Engineer: The binder covers a mostly helical surface on a DUF4248 domain-containing protein from Bacteroides pyogenes. It is an antibody Fv, numbered sequentially along each chain.

Target: MKTLTTYEINGFKPFSELAKEYFPNYATTSASAKRMRKDIQKNAVLRAELEAAHYTMQTTMLSPEMQRIIYKHWGMPKMRLALT

Starting Fv: VH: DVQLQESGPSLVKPSQTLSLTCSVTGDSITSGIWSWIRKFPGNRLEYMGFVSQLGNLNYNPSLKSRISITRDTSKNQYYLDLNSVTTEDTATYYCANLEKGYWGQGTLVTVSA VL: DIVLTQSPATLSVTPGNSVSLSCRASQSVYNSLHWYQQKSHESPRLLIKYASTRASGIPSRFSGSGSGTDFTLSINSVETEDFGMYFCQQDFSNVLTFGGGTKLEIK

Backbone model:
Amino acid sequence: MKTLTTYEINGFKPFSELAKEYFPNYATTSASAKRMRKDIQKNAVLRAELEAAHYTMQTTMLSPEMQRIIYKHWGMPKMRLALT
Amino acid sequence: DVQLQESGPSLVKPSQTLSLTCSVTGDSITSGIWSWIRKFPGNRLEYMGFVSQLGNLNYNPSLKSRISITRDTSKNQYYLDLNSVTTEDTATYYCANLEKGYWGQGTLVTVSA
Amino acid sequence: DIVLTQSPATLSVTPGNSVSLSCRASQSVYNSLHWYQQKSHESPRLLIKYASTRASGIPSRFSGSGSGTDFTLSINSVETEDFGMYFCQQDFSNVLTFGGGTKLEIK
């Protein structure tokens, strides 16, 4: 079982995939992505760090650095809920 | 070894502009987020604003009409201007990089007639 | 603005005893809560970042816990150099805010 390594950074990751992991209770992946972009926009420090890593509102693929920044601010997604 | 040093006047008259400089050595001001924080008498800390790695600004809305933060990357300095000061702006002013834990020593600015 | 309420305002302790300082946020800040120490005539010193991560060079007697709205700074076996002010600070929102502080003083 892969529970110990679920949040390894392994290259680029779709924004919508990470958004679903953080916000799994929305009816669509698009709704999860919209929530995630809103929460990034509301967080001045997170947004500034992501912008320095070349994030924009049009970013659909998260670089390894963008992923590290997000995990630092929000913690890892609660994969325990998704796996059980 | 990173050092931050605030400089500027220690006494400012009401209605004038408070202008401070933060000089940074040992790190580049383009490699992080650089903030201005003030501490009022009575130990209340207030975030004033920051300049980001790319030069983007964030201001505390309570100061938005009066605050300006700028930087000069060639001098590795960033600046605070606070317009139209009153005695309520008397505080110790710090420059800081909060994430890295860098703080200047602070400079007391008194606003008095 | 996110209000950070620290309690108690003053905490008197005999050196060698352990203490806990509370910080409560008016809304969830996830892990974006940090702890500072400020001694008299000194600049603030970062102790704990992101709720539970000790900053570089911070002694292991300092630890942080909590997430969301309720956070605790614990000092195990207080030493004489630990007396001073302690502040929490959040950077989850566009307006960074500090708590009102807890004064740790000798009993």
């Amino acid at each position: 079982m892969k529970t110990l390594t679920t949040y390894e950074i392994n290259g680029f990751k779709p924004f919508s995939e990470l958004a679903k992991e953080y916000f799994p209770n929305y009816a669509t992946t698009s709704a999860s992505a919209k929530r995630m972009r809103k929460d990034i926009q509301k967080n001045a420090v997170l947004r500034a760090e992501l912008e320095a890593a070349h994030y924009t509102m049009q970013t659909t693929m998260l670089s390894p650095e963008m992923q590290r920044i997000i995990y630092k601010h929000w913690g890892m997604p609660k994969m325990r809920l998704a796996l059980t | 070894d990173v050092q931050l040093q605030e400089s500027g006047p220690s006494l400012v008259k009401p209605s004038q502009t408070l202008s401070l400089t933060c000089s940074v050595t040992g790190d580049s001001i383009t490699s992080g987020i650089w903030s201005w924080i003030r501490k009022f008498p009575g130990n209340r800390l207030e975030y004033m604003g920051f300049v980001s790695q790319l030069g983007n600004l964030n201001y505390n809305p309570s100061l938005k009409s009066r605050i300006s933060i700028t930087r000069d990357t060639s001098k590795n300095q960033y600046y605070l201007d606070l317009n139209s000061v009153t005695t309520e702006d008397t505080a110790t002013y710090y420059c800081a990089n909060l994430e890295k834990g860098y703080w200047g020593q602070g400079t007391l600015v008194t606003v008095s007639a | 603005d996110i209000v950070l309420t620290q309690s108690p305002a003053t905490l008197s302790v005999t050196p060698g005893n352990s203490v806990s300082l509370s910080c409560r946020a008016s809304q969830s800040v996830y892990n974006s809560l940090h702890w500072y120490q400020q001694k008299s005539h000194e600049s603030p010193r970062l102790l704990i970042k992101y709720a539970s991560t000790r900053a570089s060079g911070i002694p292991s007697r300092f630890s942080g816990s909590g997430s969301g709205t309720d956070f605790t700074l614990s000092i195990n076996s207080v030493e004489t150099e630990d007396f001073g002010m302690y502040f929490c600070q959040q950077d989850f929102s566009n307006v960074l805010t500090f708590g009102g502080g807890t004064k740790l003083e000798i009993k």

How does it sit there?

Analyst: VH lies along the target helix running from Ala44 to Ala52, while VL reaches target Lys42 to Val45 and the patch around Lys72 and His73. All structures and outcomes here are a model's predictions, plausible but unverified by measurement. Each design is compared with the reference, the best so far.

Engineer: How would binding shift if the binder took on VH Asn56Lys?

Analyst: It would probably strengthen. Asn56 in CDR-H2 hydrogen-bonds to target Glu51, and lysine makes that a salt bridge. Pairing opposite charges likely explains the gain. This design becomes the reference.

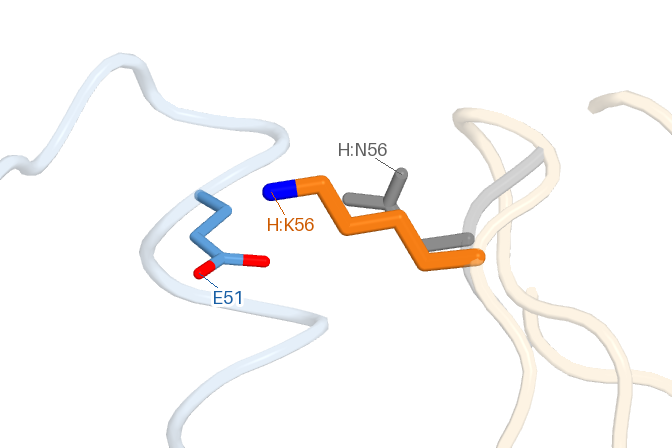
VH Asn56Lys beside target Glu51, with the old side chain gray, the new one orange and target residues blue. Here and below, any dashes link polar atoms that lie close in one sampled model; a bond that most other predictions lack is treated as absent in the text.

Engineer: Does VL Ser32Tyr make it bind better?

Analyst: No, predicted binding is far worse. Ser32 in CDR-L1 hydrogen-bonds to the backbone of target His73. With tyrosine, the model cannot place the binder reliably, perhaps because a ring is too big for so close an approach. Serine stays.

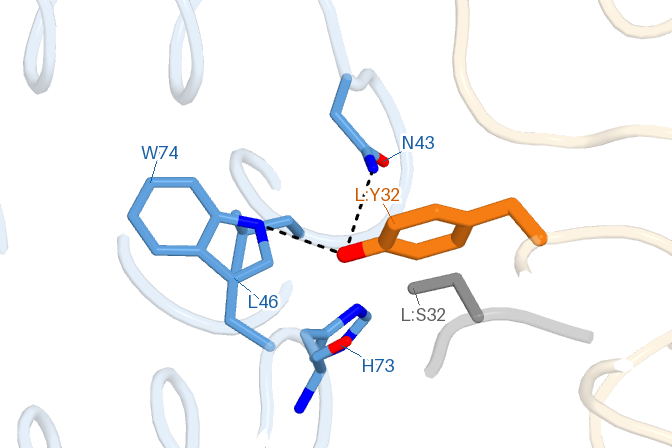
VL Ser32Tyr with target Asn43, Leu46, His73 and Trp74.

Engineer: Which direction does affinity move with VL Asn31Asp?

Analyst: Downward, in the prediction. Asn31 in CDR-L1 makes a backbone-to-backbone hydrogen bond with target His73. Aspartate instead forms a salt bridge with target Lys2, and VH Leu54 loses touch with target Ala52. The new charge pair apparently cannot repay those losses, so we keep asparagine.

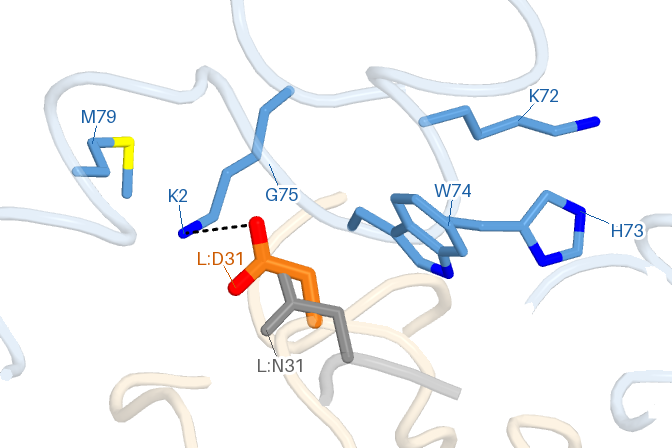
VL Asn31Asp with target Lys2, His73 and Trp74.

Engineer: So if I introduce VH Ser52Val, does binding go down?

Analyst: Yes, it is predicted to drop sharply. Either side chain only grazes target Ala48, but with valine, nearby VH Leu54 comes away from target Glu51 and Ala52. Serine may help set the shape of CDR-H2, and it remains.

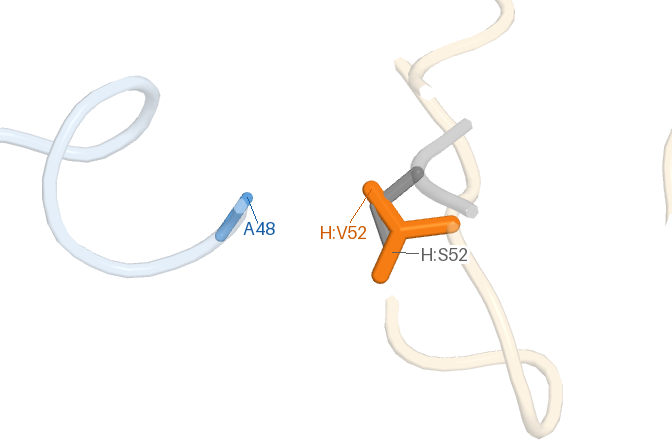
VH Ser52Val beside target Ala48.

Engineer: What would VH Leu54Tyr do to binding?

Analyst: It would likely weaken it. Tyrosine rests against target Glu51 and Ala52 just as leucine does. VH Gln53 gains a hydrogen bond to the backbone of target Ala48, while VH Phe50 loses contact with that residue. This trade does not clearly explain the decline. Leucine stays.

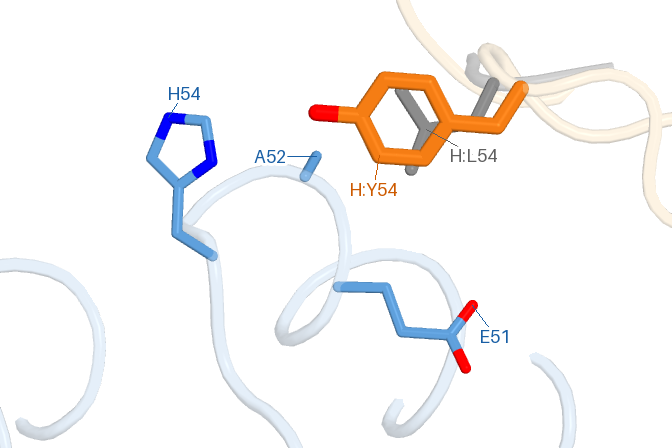
VH Leu54Tyr with target Glu51 and Ala52.

Engineer: Does VH Phe50Leu improve binding?

Analyst: No, predicted binding stays about the same. The CDR-H2 phenylalanine covers target Ala44, Val45 and Ala48, whereas leucine only brushes Val45. VH Leu54 and VL Asn94 also lose some packing. The contacts don't explain why this costs so little. The reference is unchanged.

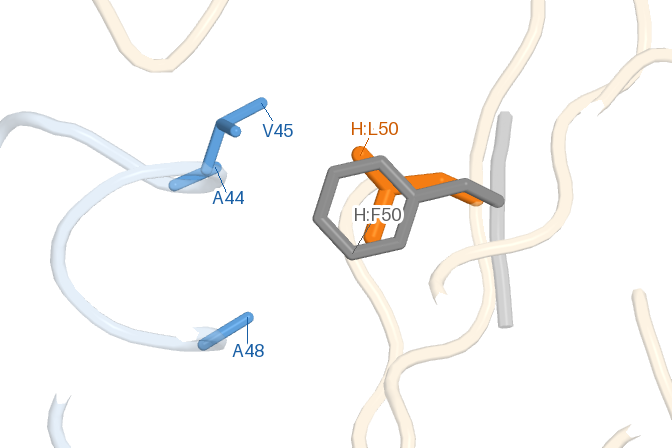
VH Phe50Leu with target Ala44, Val45 and Ala48.

Engineer: Which way does affinity go with VL Tyr30Leu?

Analyst: Essentially nowhere, according to the model. Both side chains lean on target Trp74 from CDR-L1, so a nonaromatic hydrophobic group seems sufficient, even though VL Asn31 loses its backbone bond to target His73. With no gain, tyrosine stays.

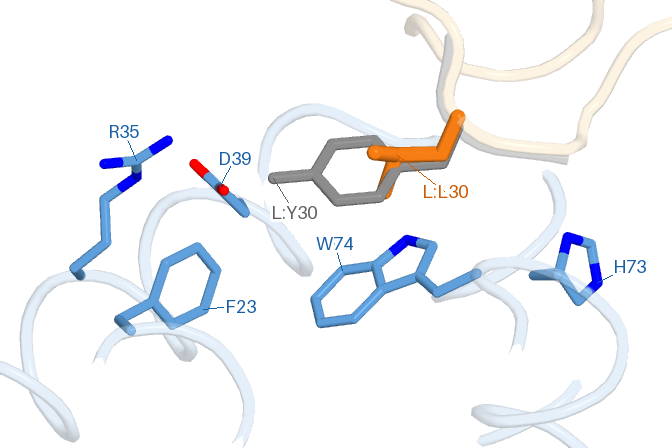
VL Tyr30Leu with target Asp39, His73 and Trp74.

Engineer: If I introduce VH Lys56Ser/Glu99Phe, does binding drop?

Analyst: Yes, the predicted fall is large. Serine gives up the salt bridge to target Glu51. In CDR-H3, Glu99 pairs with target Lys72 but sits near the like charge of target Glu49; phenylalanine simply lies against Glu49. VH Leu54 also leaves target Ala52. Losing both salt bridges may matter, but the changes cannot be judged separately. Neither is kept.

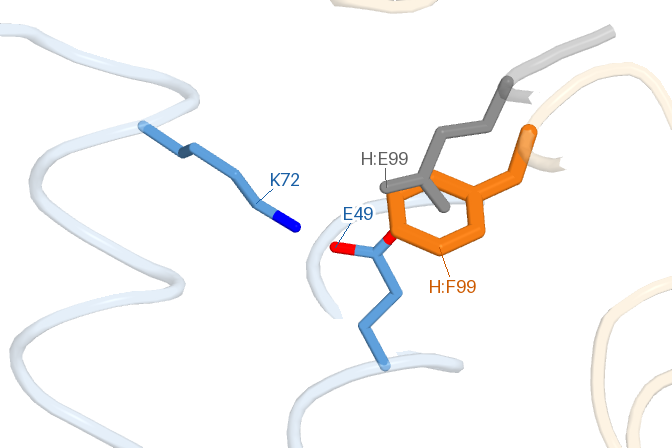
VH Glu99Phe with target Glu49 and Lys72.

Engineer: How would binding shift with VH Glu99Gln/VL Asp91Ser?

Analyst: It would probably strengthen. Glutamine surrenders the salt bridge to target Lys72, but also ends the repulsion with target Glu49, which it now hardly contacts. In CDR-L3, serine sits against target Val45 as aspartate does, and VH Leu54 slips off target Ala52. Removing negative charges near an acidic residue and a nonpolar one plausibly helps, though neither change can take the credit alone. Both enter the reference.

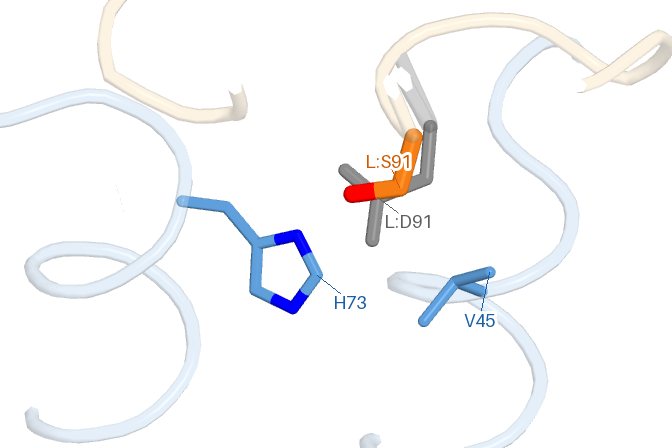
VL Asp91Ser with target Val45 and His73.

Engineer: Does VL Tyr50Ala make it bind better?

Analyst: No, it is expected to bind worse. This CDR-L2 tyrosine lies across target Lys72 and His73 and hydrogen-bonds to His73. Alanine scarcely reaches Lys72, so the lost packing and bond probably account for the decline. We keep tyrosine.

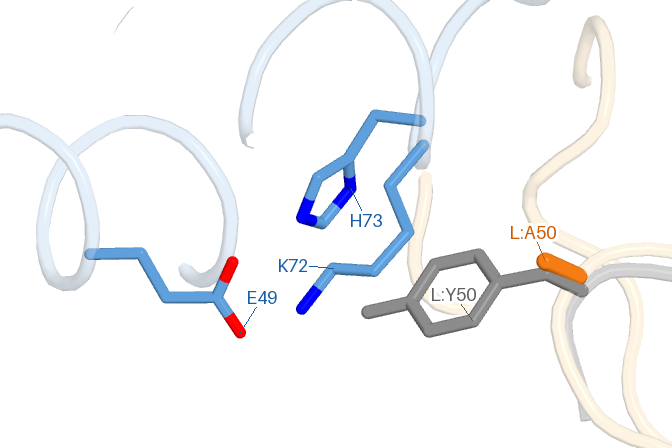
VL Tyr50Ala with target Glu49, Lys72 and His73.

Engineer: Where does affinity move with VH Asn58Val/VL Ser32His?

Analyst: Steeply downward, in the prediction. In the reference, VH Asn58 touches target Ala44 and VL Ser32 bonds to the backbone of target His73. With both replaced, no dependable binding arrangement emerges. A second ring at VL 32 fits the idea of tight space, but the valine could also contribute. Both changes are dropped.

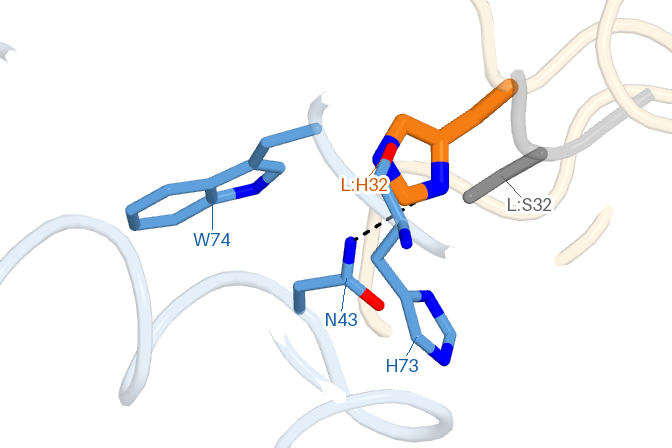
VL Ser32His with target Asn43, His73 and Trp74.

Engineer: So with VL Phe92Tyr, does binding go down?

Analyst: No, it is predicted to hold steady. Either CDR-L3 ring rests on target Trp74 while its backbone hydrogen-bonds to target Asn43. VH Phe50 picks up contact with target Val45, but the added hydroxyl finds no evident partner. The reference stands.

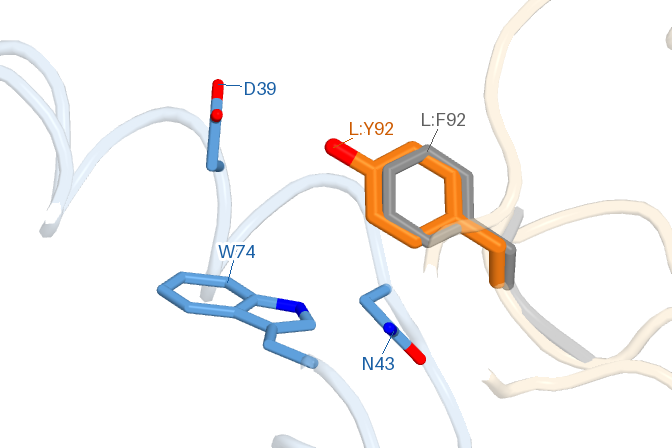
VL Phe92Tyr with target Asp39, Asn43 and Trp74.

Engineer: How would binding respond to VH Asn58Met?

Analyst: It would likely weaken. Methionine meets target Ala44 from CDR-H2 just as asparagine does, and VL Asn31 even gains contact with target Trp74, so the contacts offer no explanation. Asparagine stays.

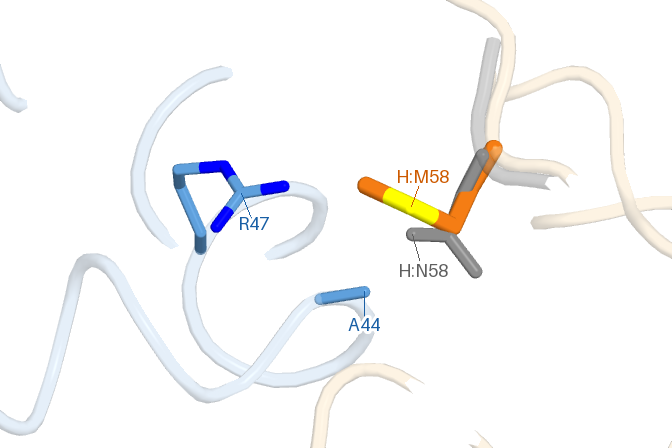
VH Asn58Met with target Ala44 and Arg47.

Engineer: Does VH Ser52Asp/VL Asn94Leu improve binding?

Analyst: No, modelled binding is worse. Aspartate presses on target Ala48 but brings negative charge near target Glu51, which VH Leu54 stops touching. In CDR-L3, leucine keeps the backbone bond to target Lys42 and the packing, but loses asparagine's hydrogen bonds to target Arg47 and the Ala44 backbone. VH Gln53 and VL Ser32 gain bonds to the target backbone, apparently too little to compensate. Either change could be responsible, and neither is kept.

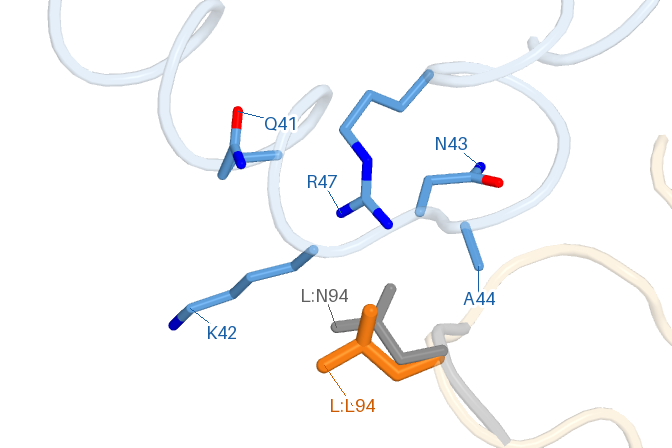
VL Asn94Leu with target Lys42, Ala44 and Arg47.

Engineer: Which direction does affinity take with VL Phe92Asn?

Analyst: Upward, in the prediction. Phenylalanine contacts target Trp74 and bonds to target Asn43 through its own backbone. Asparagine leaves Trp74 and bonds to Asn43 through its side chain. Meanwhile, VL Asn31 settles against Trp74, and VL Ser93 gains a backbone-to-backbone bond with target Ala44, although VL Asn94 loses its packing there. The smaller polar residue may let CDR-L3 seat better. This design becomes the reference.

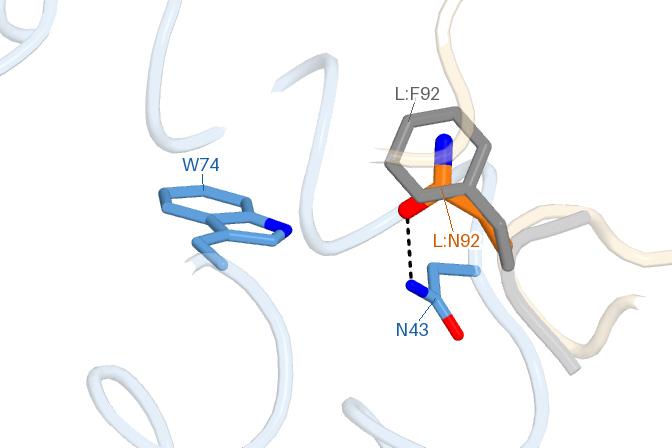
VL Phe92Asn with target Asn43 and Trp74.

Engineer: If I introduce VL Leu96Tyr, does binding go down?

Analyst: Yes, a large drop is predicted. Both residues contact target Val45 from CDR-L3, so no lost contact explains it. The larger, more polar tyrosine may fit poorly where VH and VL meet around that valine. Leucine stays.

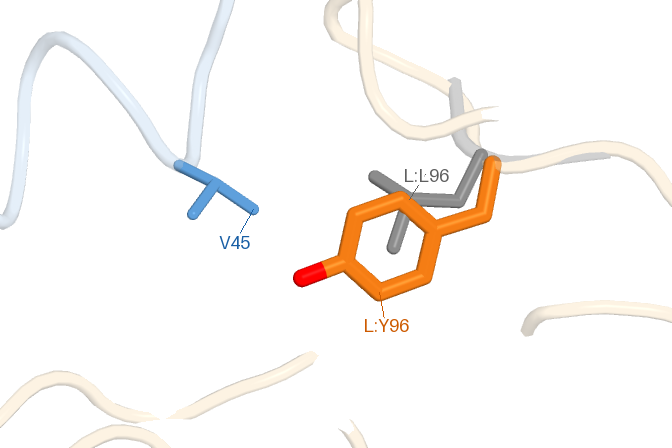
VL Leu96Tyr beside target Val45.

Engineer: Which design is best overall?

Analyst: The one carrying VH Asn56Lys/Glu99Gln and VL Asp91Ser/Phe92Asn. It is predicted to bind far better than the starting Fv, with a confidently modelled interface.

Final Fv: VH: DVQLQESGPSLVKPSQTLSLTCSVTGDSITSGIWSWIRKFPGNRLEYMGFVSQLGKLNYNPSLKSRISITRDTSKNQYYLDLNSVTTEDTATYYCANLQKGYWGQGTLVTVSA VL: DIVLTQSPATLSVTPGNSVSLSCRASQSVYNSLHWYQQKSHESPRLLIKYASTRASGIPSRFSGSGSGTDFTLSINSVETEDFGMYFCQQSNSNVLTFGGGTKLEIK

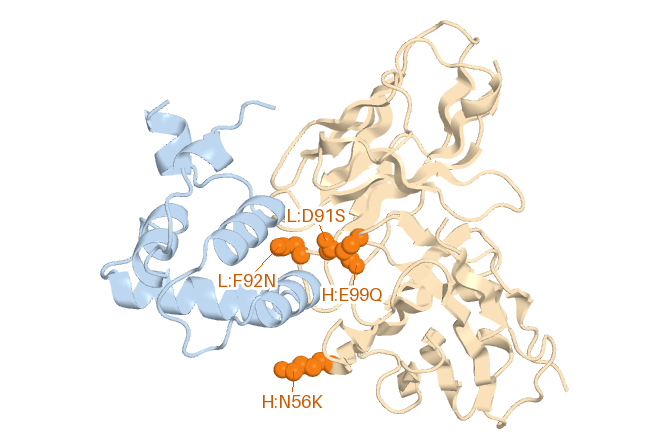
The final complex, with the target pale blue, the binder pale orange and side chains that differ from the start as orange spheres.

Engineer: What does this target want from a binder?

Analyst: The predictions favor a nonpolar center with well-matched polar partners around it. VH Ile33, VH Phe50 and VL Leu96 cover target Ala44, Val45 and Ala48, with leucine tolerated at VH 50. Target Glu51 suits a positive charge at VH 56 and leucine at VH 54. Neutral polar residues at VH 99 and VL 91 are favored as a pair over the original acids.

Target Lys42 to Arg47 offers hydrogen bonds, supplied by VL Asn92, Ser93 and Asn94. Target Lys72 to Trp74 favors tyrosine at VL 50, a small serine at VL 32, asparagine at VL 31, and either tyrosine or leucine at VL 30.

The predictions argue against rings at VL 32, tyrosine at VL 96 or VH 54, and replacing VH Ser52 or Asn58. They also discourage trimming VL Tyr50, or trading the backbone bond at VL 31 for a salt bridge to target Lys2.